# Designing a minibinder against a YCII-related protein

The binder covers a surface of β-strands and adjoining loops on a YCII-related domain-containing protein from Halobacteriales. This surface mixes nonpolar, aromatic and charged side chains, and the 66-residue helical binder meets it mainly with its second helix. All structures and binding effects described here are inferred by computation, not observed.

Target: MSISSSPDPNRTTTYAVQFVLEVDDRAFADTLLDAVPDRDAARIDAEGYKTYVDETALGNPAVGASVPFYDLTAAEALYVSLQEVDGLEHCVESGTLAIREHAGVIEKGHEPPVVARTAYP

Starting binder: MLEELIERARKNENYDDFQLFYIVEMLKIIRRNLRKIIKEGDEEARKKALKQAEEIIEKFEKEIEQ

Here is the predicted structure of the unmutated complex.
């Protein structure tokens, strides 16, 4: 007798702070990554925690992250703190920062609701 | 055309939510870069940007295929 389908234990509601930002130099890219809490910080769903670093066709770094919190207040705190990083308005060339809600099981073809969103110009 | 690549990514049922978010947002960044590159007339940068857009799609398609 096989025990086949265990539910995914991480299907609770999370509020993910998500961004993809093109920045003008590597030092600022590092500053952004330093502002993101570690995968094992409190209230973070480590299974959904992801970061990416790429380079754009203009030769600028691009930094992406998804930081899923179990509660909205923690997600809002990070969202605000990222917007307050010194030099952000001068160093970000383009991109998007958002909070998106991941409620339980997400049906394919449906995007998570946007709680907050900021686009950089 | 970058619009075709964006639609290709949205139709792929194997991406998780953030993979799709990342791909689409990177393609939008490249689209914005192309507007600047075309305005400046830099043909080599234009070819590089289009190649980069295709490489992003290929990278994630390889990851879901193994």
């Amino acid at each position: 007798m096989s025990i086949s389908s265990s539910p995914d234990p991480n299907r609770t509601t999370t509020y993910a702070v998500q961004f993809v930002l093109e920045v003008d130099d590597r030092a600022f890219a590092d500053t952004l990554l330093d502002a993101v809490p570690d995968r094992d910080a409190a209230r973070i769903d480590a299974e959904g925690y992801k970061t990416y670093v790429d380079e754009t066709a203009l030769g600028n770094p691009a930094v992406g992250a998804s930081v899923p919190f179990y509660d909205l207040t923690a997600a809002e705190a990070l969202y605000v703190s990222l917007q307050e990083v010194d030099g952000l308005e001068h160093c970000v060339e383009s991109g998007t920062l958002a909070i998106r809600e991941h409620a339980g099981v997400i049906e394919k073809g449906h995007e998570p609701p946007v709680v907050a969103r900021t686009a950089y110009p | 055309m970058l619009e075709e690549l964006i639609e290709r990514a949205r139709k792929n049922e194997n991406y998780d939510d953030f993979q799709l978010f990342y791909i689409v947002e990177m393609l939008k960044i490249i689209r914005r870069n192309l507007r600047k590159i075309i305005k400046e007339g830099d043909e080599e940068a234009r070819k590089k940007a289009l190649k980069q857009a295709e490489e992003i799609i290929e990278k994630f398609e390889k990851e879901i295929e193994q």

Mutations are always in the binder. Each mutant is built on the running best and compared with it.

## 1. K36R and I37V

In helix 2, Lys36 grazes target Leu58 and Glu93, and Ile37 rests against Leu58. The pair is predicted to be neutral and is not kept. Arg36 forms a salt bridge with Glu93, but the shorter Val37 hardly reaches Leu58, so gain and loss may cancel.

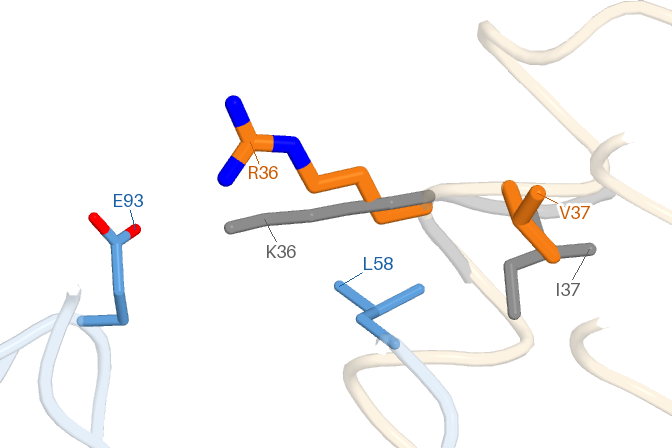
K36R and I37V near target Leu58 and Glu93, with old side chains gray, new ones orange and target residues blue. Dashes in these pictures mark polar contacts in a single prediction; a bond that most other predictions lack is treated as absent in the text.

## 2. I23F and Q52N

Ile23 has no steady target contact. Gln52, in helix 3, touches target Thr56 and hydrogen-bonds to the Glu55 and Ala57 backbone. The mutations are predicted to stabilize the complex, and both are carried forward. Asn52 keeps the Ala57 bond and nestles against that residue, while Phe23 stays off the target. A shorter amide may fit better here, though either mutation could be responsible.

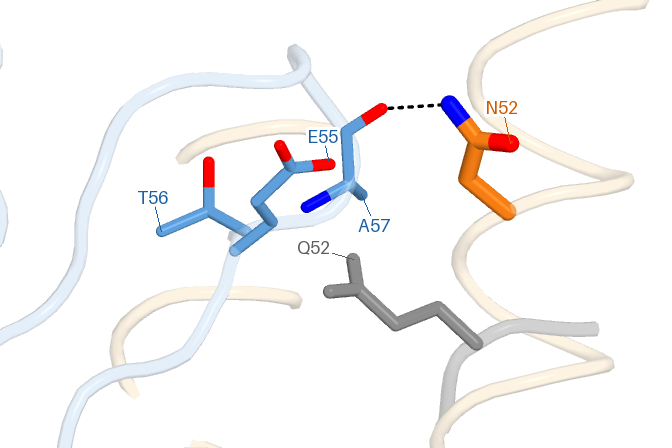
Q52N beside target Glu55, Thr56 and Ala57.

## 3. E13Q and N52V

Loop residue Glu13 brushes target Lys108, and Asn52 bonds to the Ala57 backbone. By the model, this mutant is far less likely to bind. The Gln13 backbone bonds to Lys108 in place of binder Asn12. Val52 still touches Ala57, but its side chain cannot hydrogen-bond, a plausible cost.

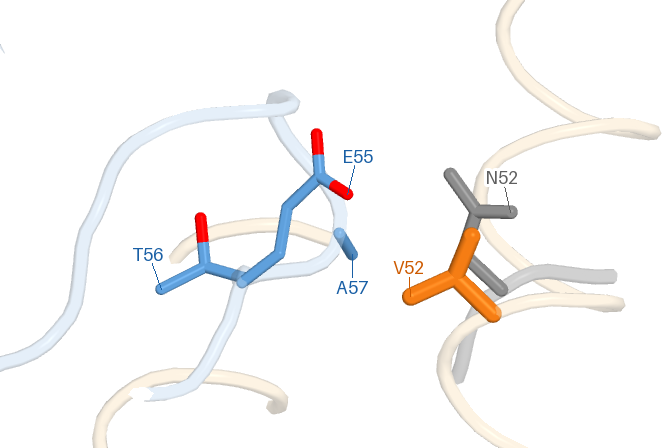
N52V beside target Glu55, Thr56 and Ala57.

## 4. K11L and E25Q

Lys11, in helix 1, makes no steady contact, while Glu25 touches target Val20 and hydrogen-bonds to Thr96. Predicted stability is about unchanged, and the running best stays. Leu11 skims target Lys108, and Gln25 retains only Val20. The Thr96 bond seems dispensable here, as does binder Asp17's salt bridge, which also disappears.

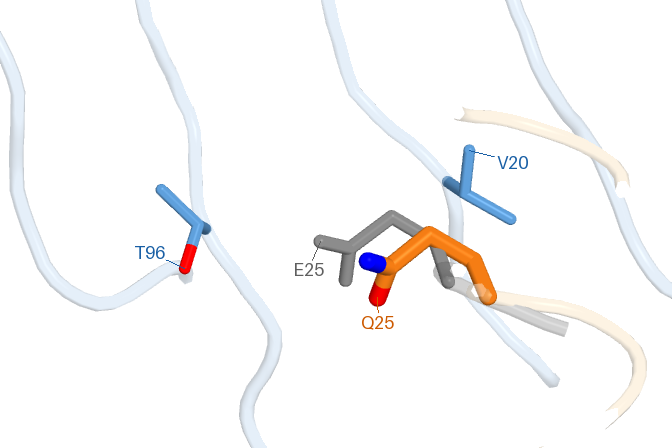
E25Q with target Val20 and Thr96.

## 5. E13P, Q19S and E65D

Glu13 and Gln19 lightly touch target Lys108 and Tyr52, respectively, and Glu65 has no steady partner. The trio is predicted to be beneficial and joins the running best. Contacts hardly change, with Ser19 grazing target Lys50 and Tyr52. Proline may stiffen the binder's loop, but no mutation is tested alone.

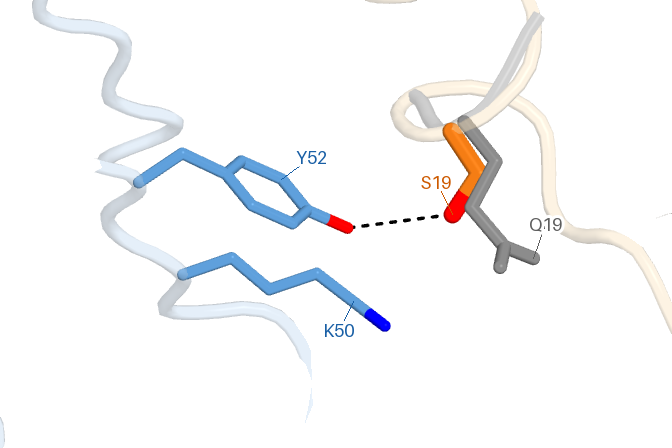
Q19S near target Lys50 and Tyr52.

## 6. K11A and I30V

Lys11 now just reaches target Lys108, and Ile30 just reaches Ala57. Shortening both is predicted to destabilize the complex greatly. Ala11 loses its slight contact and Val30 keeps its own, changes too small to explain the result.

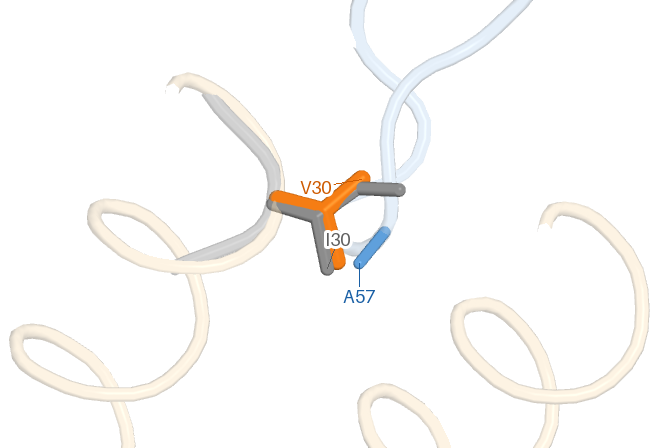
I30V near target Ala57.

## 7. N12Q, D17E and F18M

Asn12 lies by target Lys108. Asp17 forms a salt bridge with Arg100, hydrogen-bonds to His102 and touches Pro112. Phe18 sits among target Gln18, Lys50, Tyr52, Ala65 and Ser66. The model rates this mutant far less likely to bind. Gln12 loses contact, Glu17 loses both polar links, and Met18 shifts toward target Pro68 and His102. Carboxylate reach and ring shape may both matter.

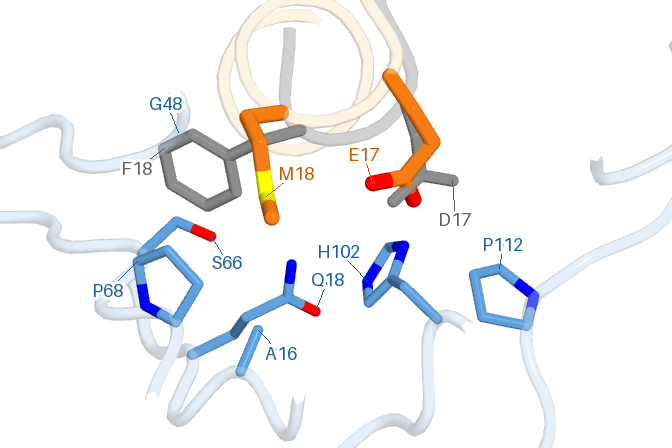
F18M and D17E with target Ala16, Gln18, Gly48, Ser66, Pro68, His102 and Pro112.

## 8. D17S and F18L

Asp17 again starts from target Arg100 and His102, and Phe18 from its site beside Tyr52. The predicted effect is strongly deleterious. Ser17 only brushes His102, and Leu18 moves to target Gly48 and His102. Hydrophobicity alone seems not to replace the ring, though the lost charge confounds this.

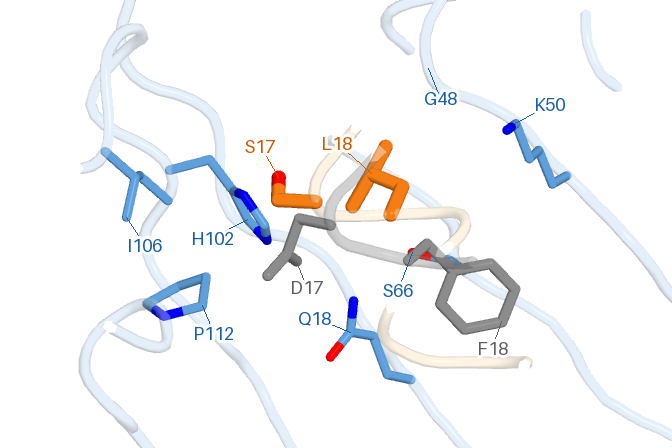
D17S and F18L with target Gln18, Gly48, Lys50, Ser66, His102 and Pro112.

## 9. F18Q and E25D

Phe18 contacts target Tyr52, Ala65 and Ser66, among others, and Glu25 bonds to Thr96. This pair is predicted to destabilize the complex. The new glutamine touches only target His102, and Asp25 loses the Thr96 bond. Binder Phe21 takes over part of the vacated site, perhaps limiting the damage.

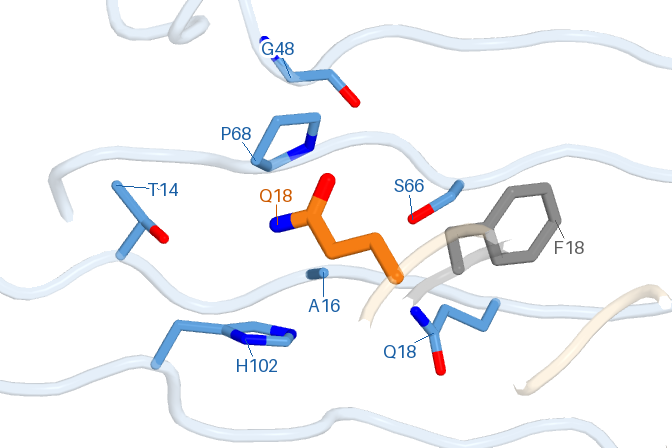
F18Q with target Gln18, Ser66, Pro68 and His102.

## 10. K36Q and R46L

Lys36 skims target Leu58 and Glu93, while Arg46, in helix 3, has no steady contact. Binding becomes more likely by the model, and both mutations are kept. Neither new residue holds a target contact, but binder Ile30 and Ala49 settle against Ala57, and Tyr22 against Asp54. The benefit is probably indirect, perhaps through how the helices sit.

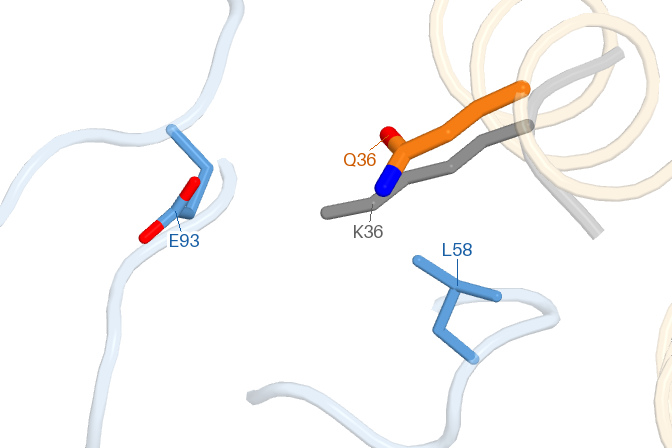
K36Q near target Leu58 and Glu93.

## 11. P13M, Y22F and N52F

Pro13 grazes target Lys108. Tyr22 lies over Val20, Tyr52 and Gly64 and hydrogen-bonds to Asp54, while Asn52 bonds to Ala57. A large destabilization is predicted. Met13 still grazes Lys108, but neither phenylalanine can make its predecessor's bond. The binder shifts, possibly to accommodate the bulky Phe52, and Asp17 loses its polar links.

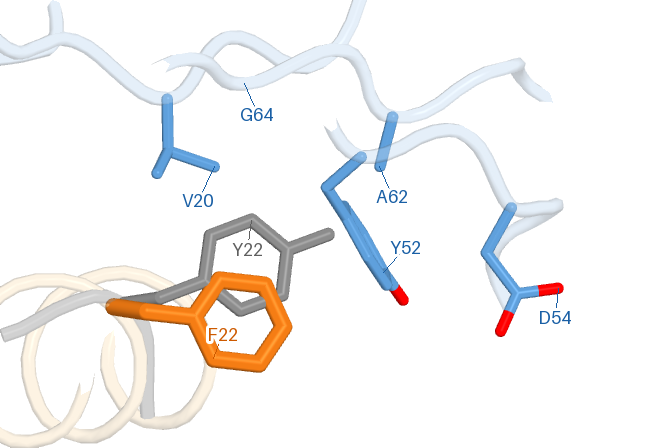
Y22F with target Val20, Tyr52, Asp54, Ala62 and Gly64.

## 12. Y22F and I56Y

Tyr22 bonds to target Asp54, and Ile56, in helix 3, leans on target Thr56. The combination is predicted to be deleterious. Phe22 keeps the ring contacts without the hydrogen bond, and Tyr56 moves to Asp54. The missing hydroxyl is a likely cause, though the larger residue at 56 may contribute.

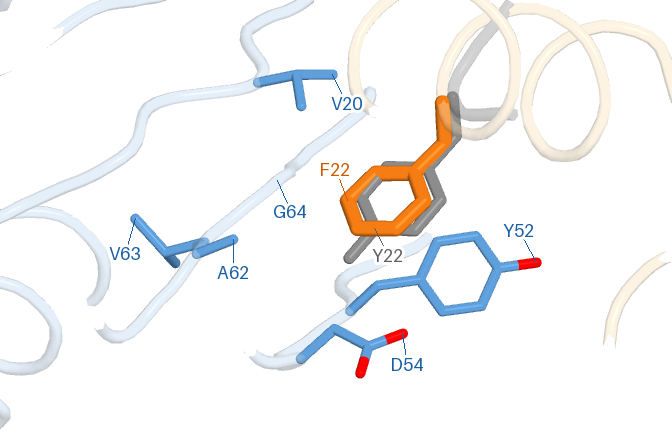
Y22F with target Val20, Tyr52, Asp54, Ala62, Val63 and Gly64.

## 13. P13I and M26L

Pro13 is at the edge of target Lys108, and Met26 covers Val20 and Ala62. The model makes this mutant less likely to bind. Ile13 has no steady contact, and Leu26 only skims the patch. Methionine's longer, unbranched chain probably reaches it better.

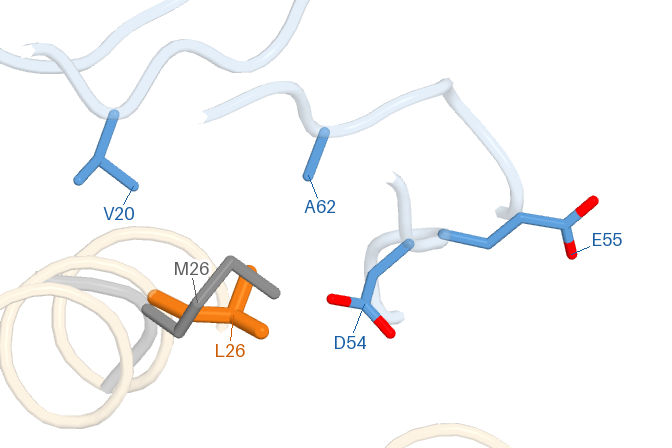
M26L with target Val20, Asp54, Glu55 and Ala62.

## 14. F18H and M26R

Phe18 sits beside target Tyr52, and Met26 over Val20 and Ala62. Together the mutations are predicted to destabilize the complex. His18 hydrogen-bonds to target Ser66 and Tyr52, and Arg26 forms a salt bridge with Asp54 but leaves Val20. The new polar links apparently do not repay the lost nonpolar contact and binder Asp17's broken bonds.

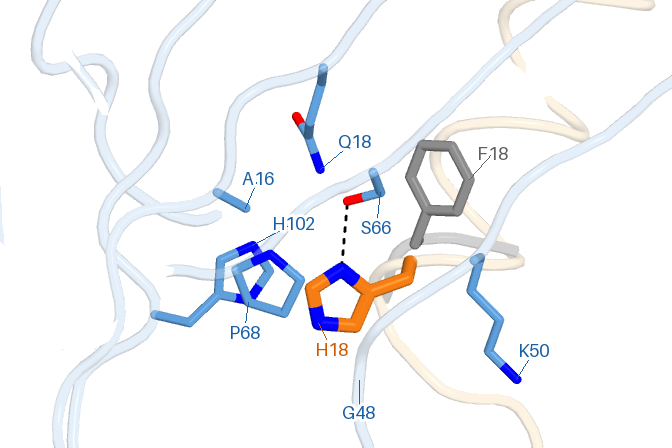
F18H with target Gln18, Gly48, Lys50, Ser66, Pro68 and His102.

## 15. F18D and I30M

Phe18 fills its site by target Ala65 and Ser66, and Ile30 rests on Ala57. This mutant is predicted to be highly deleterious. Asp18 bonds to target Ser66 and Tyr52 but gives up much of the ring's packing, while Met30 hardly reaches Ala57. A small, charged residue probably fills the site poorly.

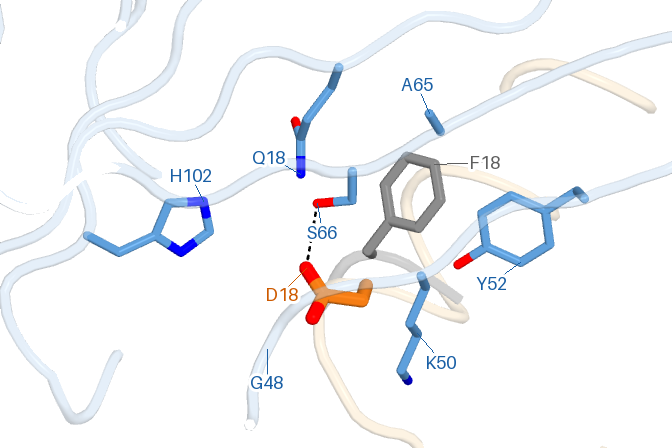
F18D with target Gln18, Lys50, Tyr52, Ala65 and Ser66.

## 16. R10E, Y15G and D17N

Arg10 touches target Gly109, Tyr15 brushes Lys108, and Asp17 pairs with Arg100. The mutant is much less likely to bind, by the model. Glu10 approaches the like-charged target Glu111, Gly15 may loosen the loop, and Asn17 has no steady contact. All three could contribute.

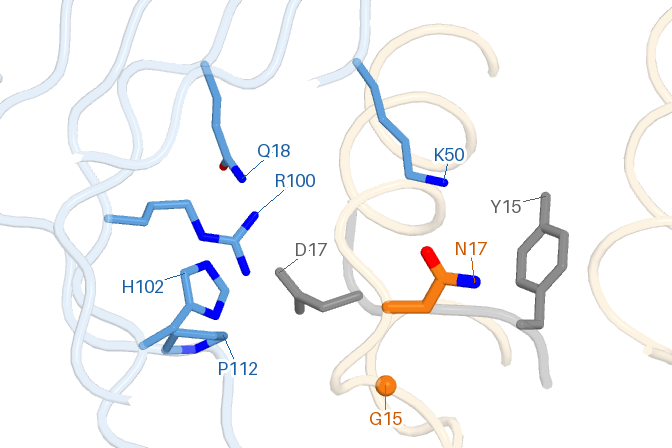
D17N and Y15G with target Gln18, Lys50, Arg100, His102 and Pro112.

## The final design and what the target wants

The overall best is mutant 10, which carries E13P, Q19S, I23F, K36Q, R46L, Q52N and E65D. It has a confidently modelled interface and is predicted to be far more likely to bind than the start.

Final binder: MLEELIERARKNPNYDDFSLFYFVEMLKIIRRNLRQIIKEGDEEALKKALKNAEEIIEKFEKEIDQ

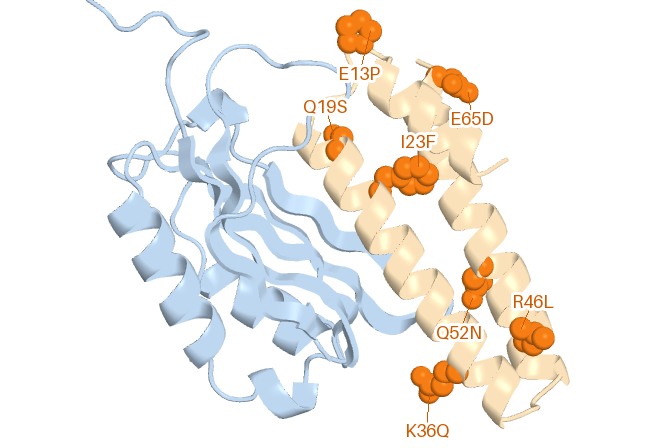
The final complex, with the target pale blue, the binder pale orange and side chains that differ from the start as orange spheres.

The predictions favor preserving the binding face of helix 2. That means a short carboxylate at 17 for target Arg100 and His102, phenylalanine at 18 beside target Tyr52, tyrosine at 22 for Asp54, and methionine at 26 over Val20 and Ala62. Binder Phe21 and Ile29 also cover Val20, though neither is varied. Around target Ala57, the predictions favor isoleucine at 30 and a small hydrogen-bonding amide at 52. Binder Asp16 and Lys59 add salt bridges to target Lys50 and Asp54.

The model disfavors mutants that trade this nonpolar packing for polar bonds, remove the hydroxyl at 22, or put a hydrophobic residue at 52. The predicted gains come with mutations at or beyond the rim of the interface. Every mutant combines mutations, so each preference for a single position remains an inference.